# Designing a minibinder against a nuclear transport factor 2 family protein

The target was a nuclear transport factor 2 family protein from an Actinomycetes bacterium.

Target sequence: MRDNSSMLSDRFRTAVENGRIGQAGELFREDATFRSPVLFKPYQGREQVLKVLRAAERVLGLAGSFRYVHQLEDPVDRVAMLEFVTEVDGKQVEGIDKVTFDDEGRIRELKVMLRPASALQAVGARMAEEFPLVGLGLPN

Starting binder sequence: SKERKKELLLIAMEVAREKIEEEEKSGSSSSSAKTAKAILEILEDALNNDDDDDEDDIIFLLYLLL

Folding the sequences together gives this model.
């Protein structure tokens, strides 16, 4: 029987939906990684991850059009899949946030996947515009 | 290789500069020029980086410029 009141990913979901994930460093391990839907190399470390998330808050409309439509969590492997929809530059965007937690419930990895190709291009272009503004370049 | 990364960066930077020039002359789309300017800034920063693994990410930035 599933306990409907307690998922590790609930705090993550709330922070994203309220447009505050870029200030929610306490949810993340110091060595957390972020894997973007468009760049091959991950961003390493909590500070880099928070910078990416601040850019994403603006690009994906986290305080606006963005909505999670499904949330699944494997409590044994401590992995959540959160499906979202939003709109960027008039394009429909559908995506999955795959969130992996450690045994203390802190985020070790956030991986984002998107469809379709026009969404990847629109999000990619907008993220590229935001990266210099938050002090990010290509991942190292 | 570092030589291949540098060659790809210089190509992508030239494409970005040409895109900026085209969009500013036409006056039709300042948002396309804004994206190209941001990509150029990212590429210029990457030029000082010795990481050979950047090739795939540079190729994606080039794709955004179309």
């Amino acid at each position: 029987m599933r306990d409907n009141s307690s998922m590790l990913s609930d705090r993550f979901r709330t922070a994203v939906e309220n447009g505050r994930i870029g200030q929610a460093g306490e949810l993340f391990r110091e060595d957390a990684t972020f894997r973007s839907p468009v760049l091959f190399k991950p961003y390493q470390g909590r500070e880099q991850v928070l910078k990416v998330l601040r850019a994403a808050e603006r690009v994906l409309g986290l305080a606006g059009s963005f909505r999670y439509v499904h949330q699944l969590e494997d409590p044994v492997d401590r992995v959540a899949m959160l499906e979202f929809v939003t709109e960027v530059d008039g394009k429909q965007v559908e995506g999955i946030d795959k969130v992996t937690f450690d045994d203390e419930g802190r985020i070790r990895e956030l991986k984002v996947m998107l469809r379709p190709a026009s969404a990847l291009q629109a999000v990619g272009a907008r993220m590229a515009e935001e990266f210099p503004l938050v002090g990010l370049g290509l991942p190292n | 290789s570092k030589e291949r990364k540098k060659e790809l960066l210089l190509i992508a930077m030239e494409v970005a500069r040409e895109k900026i020039e085209e969009e500013e002359k036409s006056g039709s789309s300042s948002s396309s020029a804004k994206t190209a300017k941001a990509i150029l800034e990212i590429l210029e920063d990457a030029l000082n980086n010795d990481d050979d693994d950047d090739e795939d990410d540079i190729i994606f930035l080039l794709y955004l410029l179309l």

Every structure and outcome below reflects a computed prediction of the interface, not a laboratory measurement.

1. The first mutant made the changes D53V and D54Y in a binder loop. Neither aspartate had assignable contacts, because the starting design could not be placed reliably on the target. Predicted affinity rose sharply, and this mutant became the parent sequence, the basis for further changes and comparisons. V53 rested against target L138, and Y54 against target F40 and K41. Trading charge for nonpolar surface probably suited this partly hydrophobic patch, though the two changes' contributions were not separated.

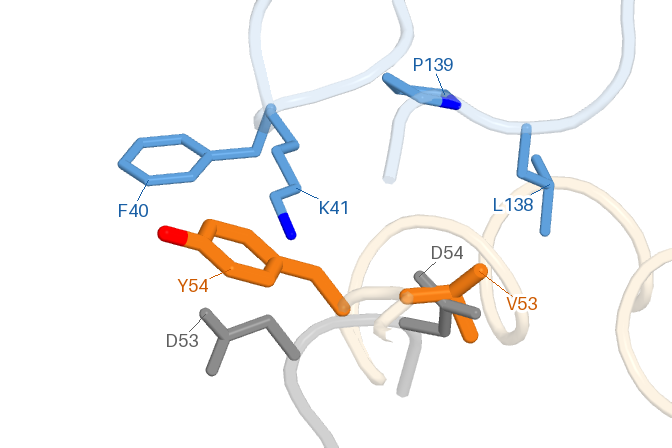
Binder changes D53V and D54Y beside target F40, K41, L138 and P139, with old side chains in gray, new ones in orange and target residues in blue. Each close-up shows one of several predicted models, with close polar atoms joined by dashes; the text goes by what most predictions agree on, which may be fewer bonds.

2. L66Q replaced the binder's C-terminal leucine, which had no consistent contact with the target. Predicted binding was stronger, and the change joined the parent sequence. Q66 found no regular partner either, so the contacts did not explain the gain.

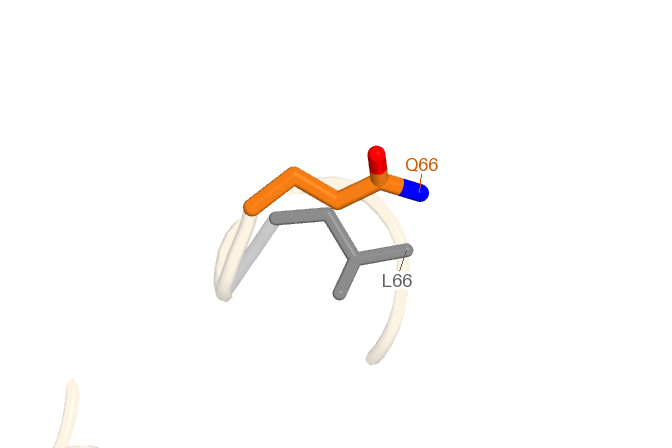
Binder change L66Q, with no target residue near enough to show.

3. K34M and I39Y altered binder helix 2, where K34 lay against target E129 and I39 grazed target A128. The predicted effect was strongly negative. M34 hardly reached E129, while Y39 met A128 and hydrogen-bonded to the backbone of target A125. Binder A38 also gained contact with A128, but binder I42 lost target P132, and binder F60 and L64 lost target G124. The bulky tyrosine may have unsettled the helices, although M34 could also have contributed.

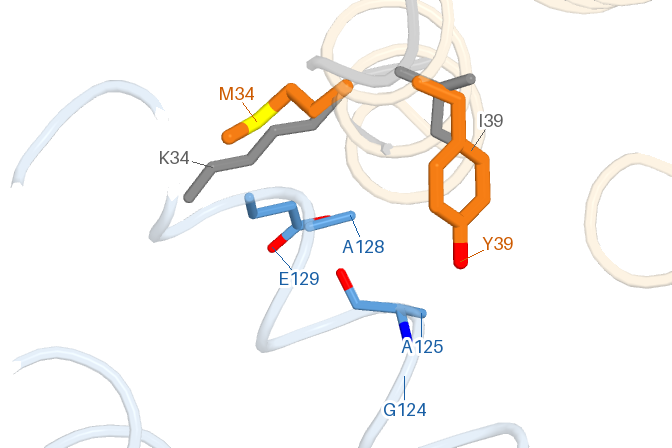
Binder changes I39Y and K34M near target G124, A125, A128 and E129.

4. This mutant paired K34R with Y54D. Binder K34 had touched target E129, and Y54 had leaned on target F40 and K41. Predicted affinity was essentially unchanged, and the parent sequence was kept. R34 formed a salt bridge with E129 but approached the positive charge of target R126, while D54 retained the tyrosine's partners. Unless the arginine masked a loss, the aromatic ring was dispensable, which suggested that V53 had mattered more in mutant 1.

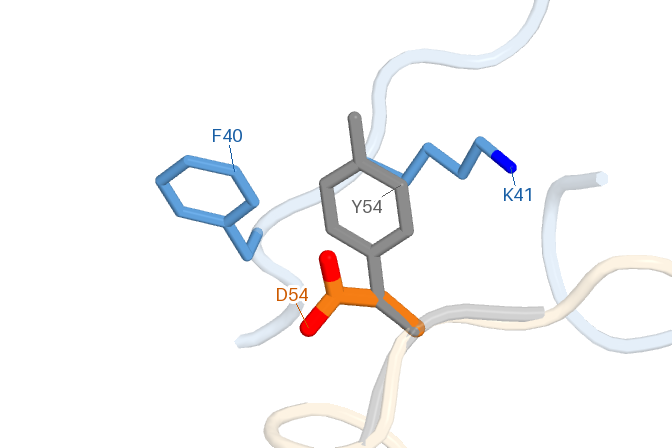
Binder change Y54D beside target F40 and K41.

5. D52N removed the charge from a binder loop residue that held target K41 through a salt bridge and a hydrogen bond from its own backbone. Predicted affinity fell. N52 kept the hydrogen bond and touched target N140, but the salt bridge disappeared, as did the contact between binder D51 and N140. Either loss may have been costly in this version of the loop.

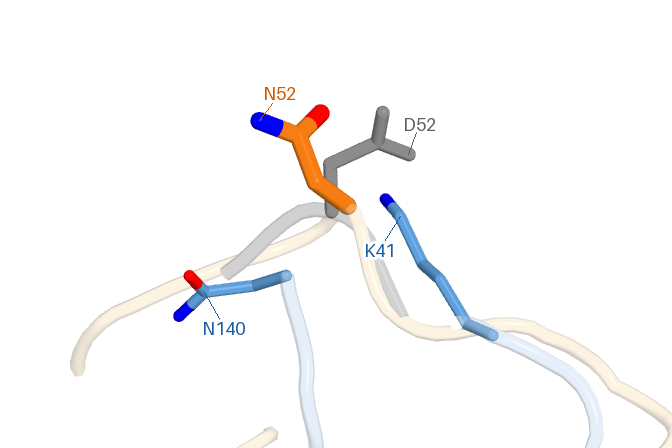
Binder change D52N with target K41 and N140.

6. A38G removed a methyl group in binder helix 2 that sat against target E129. The predicted effect was neutral, and the change was not adopted. G38 only brushed target A128 and P132, so the alanine's contact appeared to contribute little.

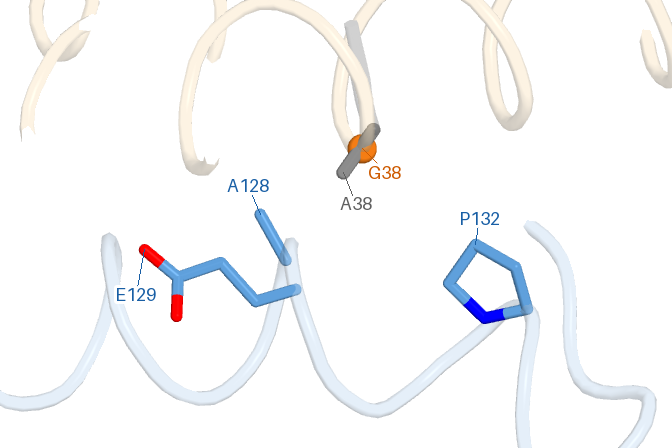
Binder change A38G near target A128, E129 and P132.

7. K34Y and D57Y came together. Binder K34 had contacted target E129, while D57, in helix 3, lay against target L39 and hydrogen-bonded to the backbone of target F40 and K41. Predicted binding was much weaker, and the binder no longer had a reliable placement. A small carboxylate is well suited to accepting hydrogen bonds from a loop's backbone amides, and tyrosine probably could not reproduce that geometry. A cost from K34Y was also possible.

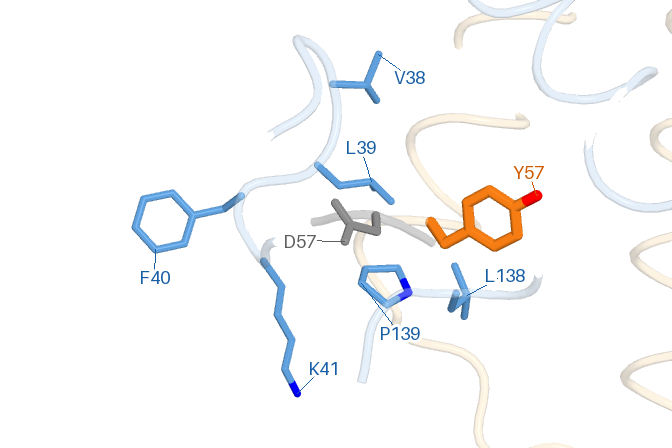
Binder change D57Y among target V38, L39, F40, K41, L138 and P139.

8. K34M was combined with V53Y, altering binder residues that touched target E129 and L138, respectively. The pair was expected to reduce affinity. Y53 still met L138, but M34 made only a glancing contact with E129. Losing the attraction between lysine and glutamate was one plausible cause, and a poorer fit of the larger ring was another.

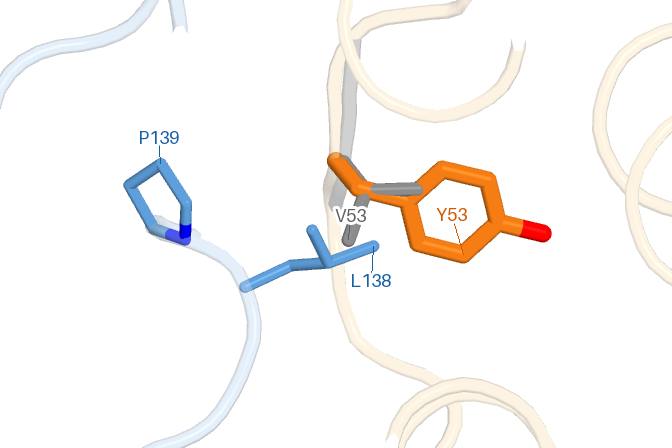
Binder change V53Y beside target L138 and P139.

9. T35R and I42G both lay in binder helix 2. T35 had touched target A125 and hydrogen-bonded to target E129, and I42 had nestled among target A128, F131, P132 and L138. Predicted affinity fell steeply. The binder shifted, with R35 contacting A125 and A128 and forming a salt bridge to E129, while G42 merely skimmed target V134, G135 and L136. Binder V53 and L61 picked up V134, and L61 also reached target L133, but binder K34 and A38 left E129 and binder E41 left P132. Removing a hydrophobic anchor was a likely cause, though the long arginine may also have moved the helix.

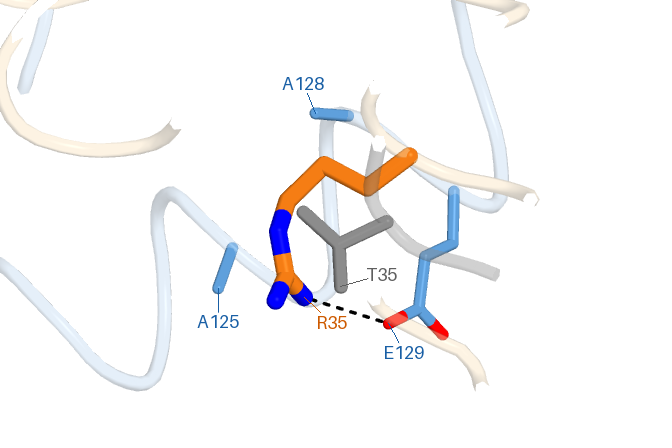
Binder change T35R with target A125, A128 and E129.

10. A38W put tryptophan in place of the binder alanine next to target E129. The predicted effect was severely negative, and no dependable complex emerged. Since glycine had been tolerated here, the likely problem was too little room for a large ring against the target helix.

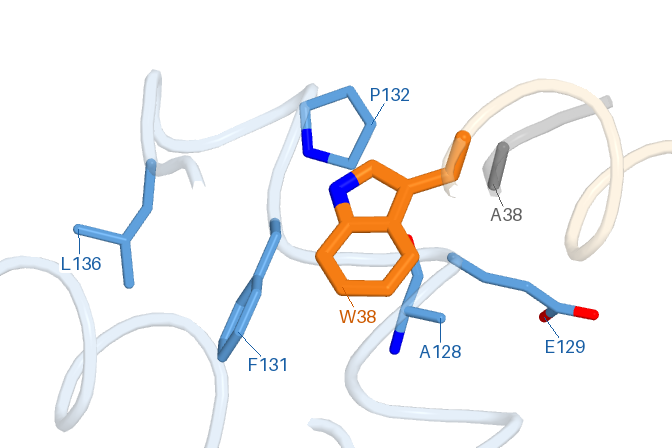
Binder change A38W near target A128, E129, F131, P132 and L136.

11. D57E and Y63N changed binder helix 3. D57 had engaged target L39 and the backbone of target F40 and K41, and Y63 had touched and hydrogen-bonded to target Q121. Predicted binding was far weaker, leaving the binder's position uncertain. Glutamate preserved the charge, but its extra methylene may have misaligned the hydrogen bonds. The shorter N63 may also have failed to reach Q121.

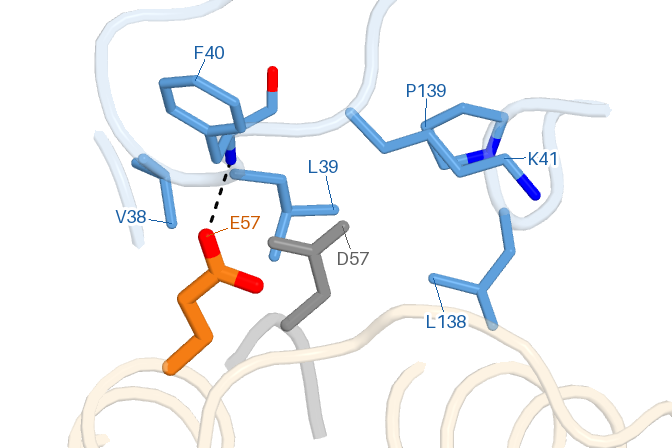
Binder change D57E among target V38, L39, F40, K41, L138 and P139.

12. D51K and D56Q replaced two binder aspartates: D51 in the loop, against target N140, and D56 in helix 3, just within reach of target F40. Together they were expected to enhance affinity, and both entered the parent sequence. K51 kept the N140 contact and hydrogen-bonded to the backbone of target L138, while Q56 settled against F40. The backbone of binder D52 gained a hydrogen bond to N140, although binder I42 lost target P132. Longer side chains and less crowding of negative charge may both have helped, but neither change was tested alone.

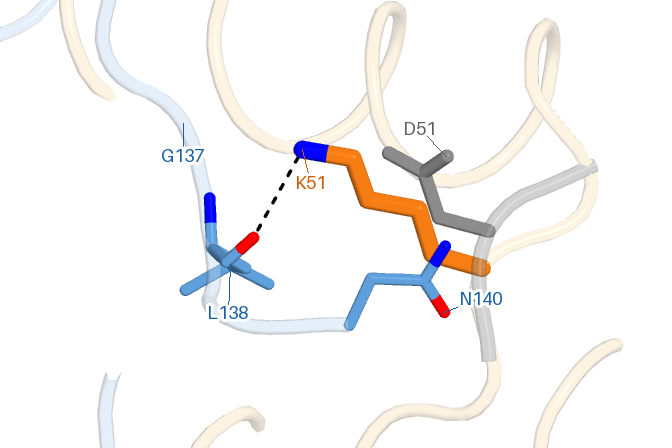
Binder change D51K beside target G137, L138 and N140.

13. L61F enlarged a residue in binder helix 3 that rested on target L138. Predicted affinity fell. F61 reached target L39 as well as L138, but binder K51 lost target N140, and binder D52 lost both its hydrogen bond to N140 and its salt bridge with target K41. Accommodating the ring apparently disturbed the binder loop, outweighing the added local contact.

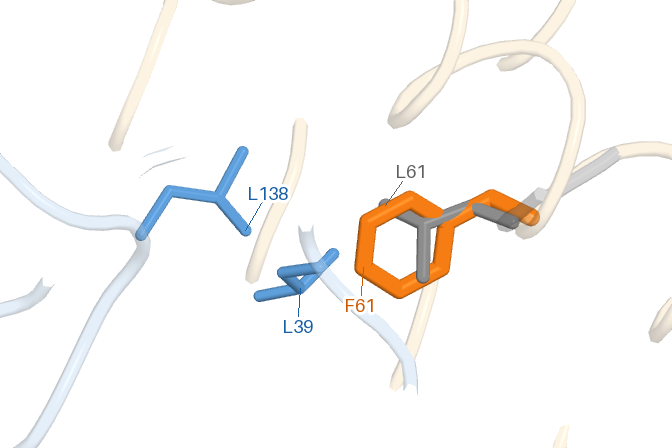
Binder change L61F with target L39 and L138.

14. D52N was tried in the updated parent sequence, where binder D52 formed a salt bridge with target K41 and used its backbone to hydrogen-bond to target K41 and N140. Predicted binding stayed about the same, and D52 was retained. N52 gave up the salt bridge but preserved the hydrogen bonds. The contrast with mutant 5 suggested that the loop depended less on this charge once K51 and Q56 were present.

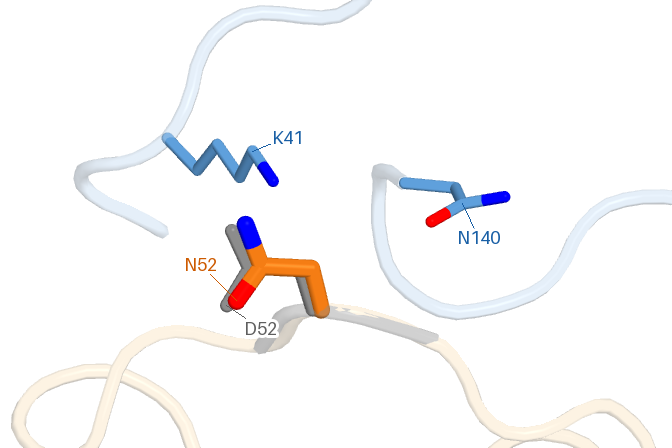
Binder change D52N beside target K41 and N140.

15. K34R, on its own, replaced the binder lysine lying against target E129. Predicted affinity held steady, and the parent sequence stood. R34 again formed a salt bridge with E129 while coming close to target R126, so repulsion may have offset the attraction, or the bridge may simply have been worth little.

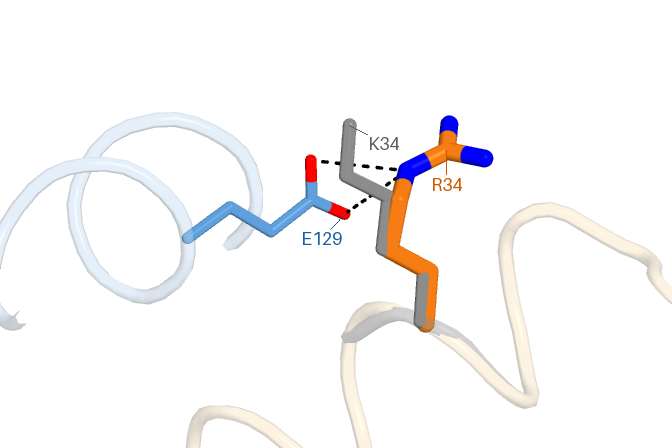
Binder change K34R with target E129.

16. K34H accompanied D57E. Binder K34 had touched target E129, and binder D57 had fitted against target L39 and F40 while hydrogen-bonding to the backbone of target F40 and K41. These changes were expected to reduce affinity greatly, and no trustworthy arrangement of the complex remained. D57E was the change shared with mutant 11, which strengthened the suspicion that side-chain length mattered there, without excluding harm from histidine.

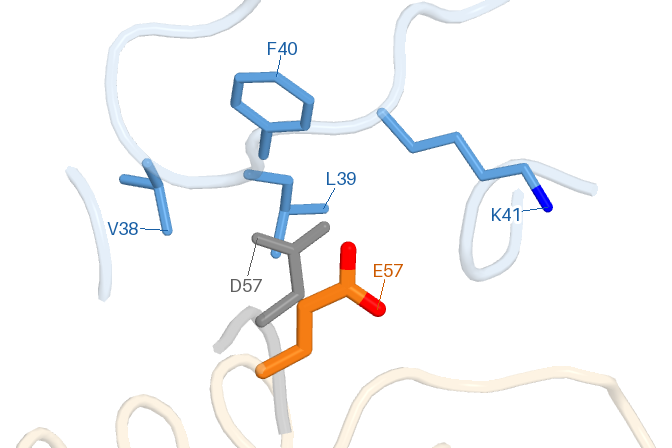
Binder change D57E near target V38, L39, F40 and K41.

17. K34R and D52N were combined, at binder positions that contacted target E129 and target K41 and N140, respectively. The predicted effect was negligible, and neither was carried forward. R34 made its salt bridge, N52 kept the backbone hydrogen bonds without the bridge to K41, and binder D57 lost its packing against target F40. No close approach to target R126 appeared this time, so repulsion alone seemed insufficient to explain why arginine brought no gain.

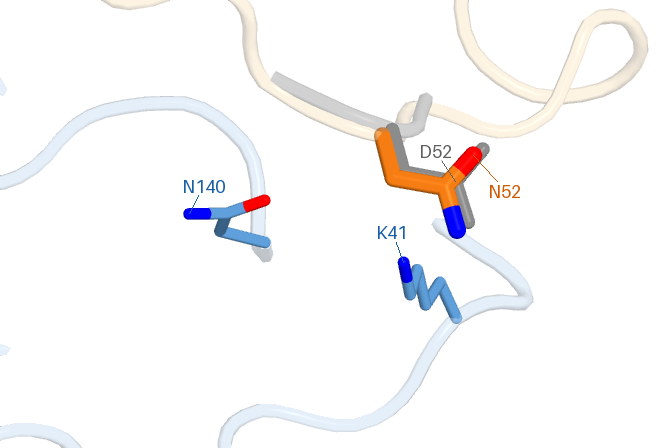
Binder change D52N near target K41 and N140.

18. K51I and D57M introduced hydrophobic side chains into the binder. K51 had touched target N140 and hydrogen-bonded to the backbone of target L138, while D57 had contacted target L39 and F40 and the backbone of target F40 and K41. Predicted affinity fell drastically, and the binder could not be positioned with confidence. Neither new side chain could replace those hydrogen bonds, a likely reason for the loss, though their separate costs were unknown.

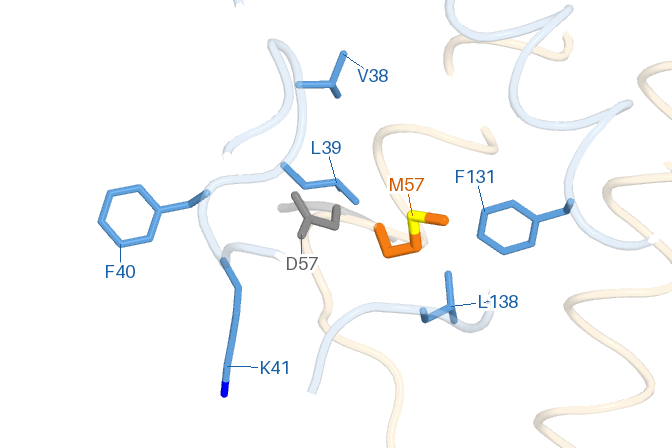
Binder change D57M among target V38, L39, F40, K41, F131 and L138.

19. I42M and A46W modified binder helix 2, where I42 sat against target A128, F131 and L138, and A46 lightly touched L138. Predicted binding was much weaker. M42 retained only F131, and W46 pressed against L138, while binder L61 lost L138 and binder D52 lost its hydrogen bond to target N140. Tryptophan may have crowded its neighbors, and methionine may have fitted less well than the branched isoleucine.

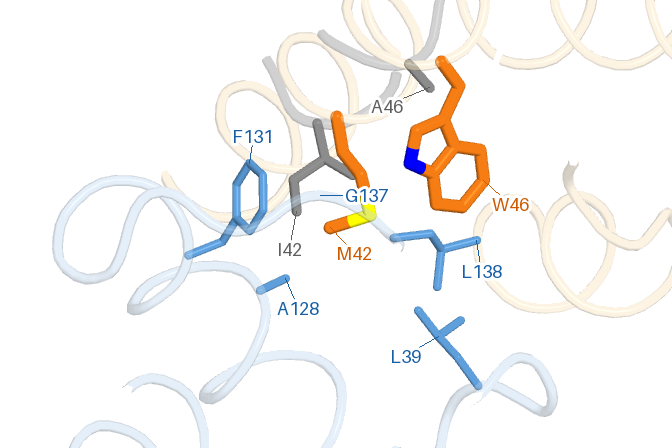
Binder changes I42M and A46W near target L39, A128, F131, G137 and L138.

The best design overall was mutant 12, carrying D51K, D53V, D54Y, D56Q and L66Q. Its interface was modelled with confidence, and its predicted binding was far stronger than that of the starting design.

Final binder sequence: SKERKKELLLIAMEVAREKIEEEEKSGSSSSSAKTAKAILEILEDALNNDKDVYEQDIIFLLYLLQ

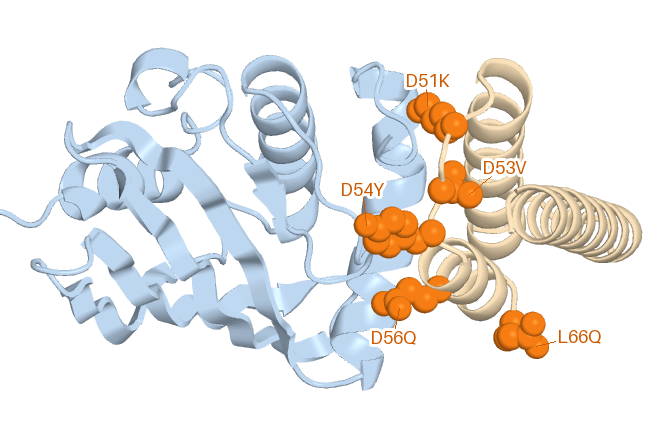
The final complex, with the target in pale blue, the binder in pale orange and side chains that differ from the start as orange spheres.

The predictions favored a binder that gathered medium-sized aliphatic side chains, I42, V53 and L61, around target L138, with I42 also reaching target A128 and F131. They also favored aspartate at binder position 57, hydrogen-bonded to the backbone of target F40 and K41. Every mutant that replaced it lost a reliable placement, although each carried a second change.

Around these residues, the preferred design used binder K51 and the backbone of D52 to hold target L138 and N140, and binder Q56 to meet target F40. Binder K34, T35 and a small residue at position 38 faced target E129. Binder F60 covered target V38, and binder Y63 and L64 lay against target Q121. There was some latitude in the binder: arginine at 34, glycine at 38 and aspartate at 54 (tested with K34R) were tolerated, as was asparagine at 52 once K51 and Q56 were in place.

The predictions argued against tryptophan at binder position 38 and phenylalanine at 61. With less certainty, because the changes came in pairs, they also disfavored large rings at 39, 46 and 53, loss of the positive charge at 34, and replacement of I42. An added contact or salt bridge did not by itself raise predicted affinity, particularly when existing contacts were lost elsewhere.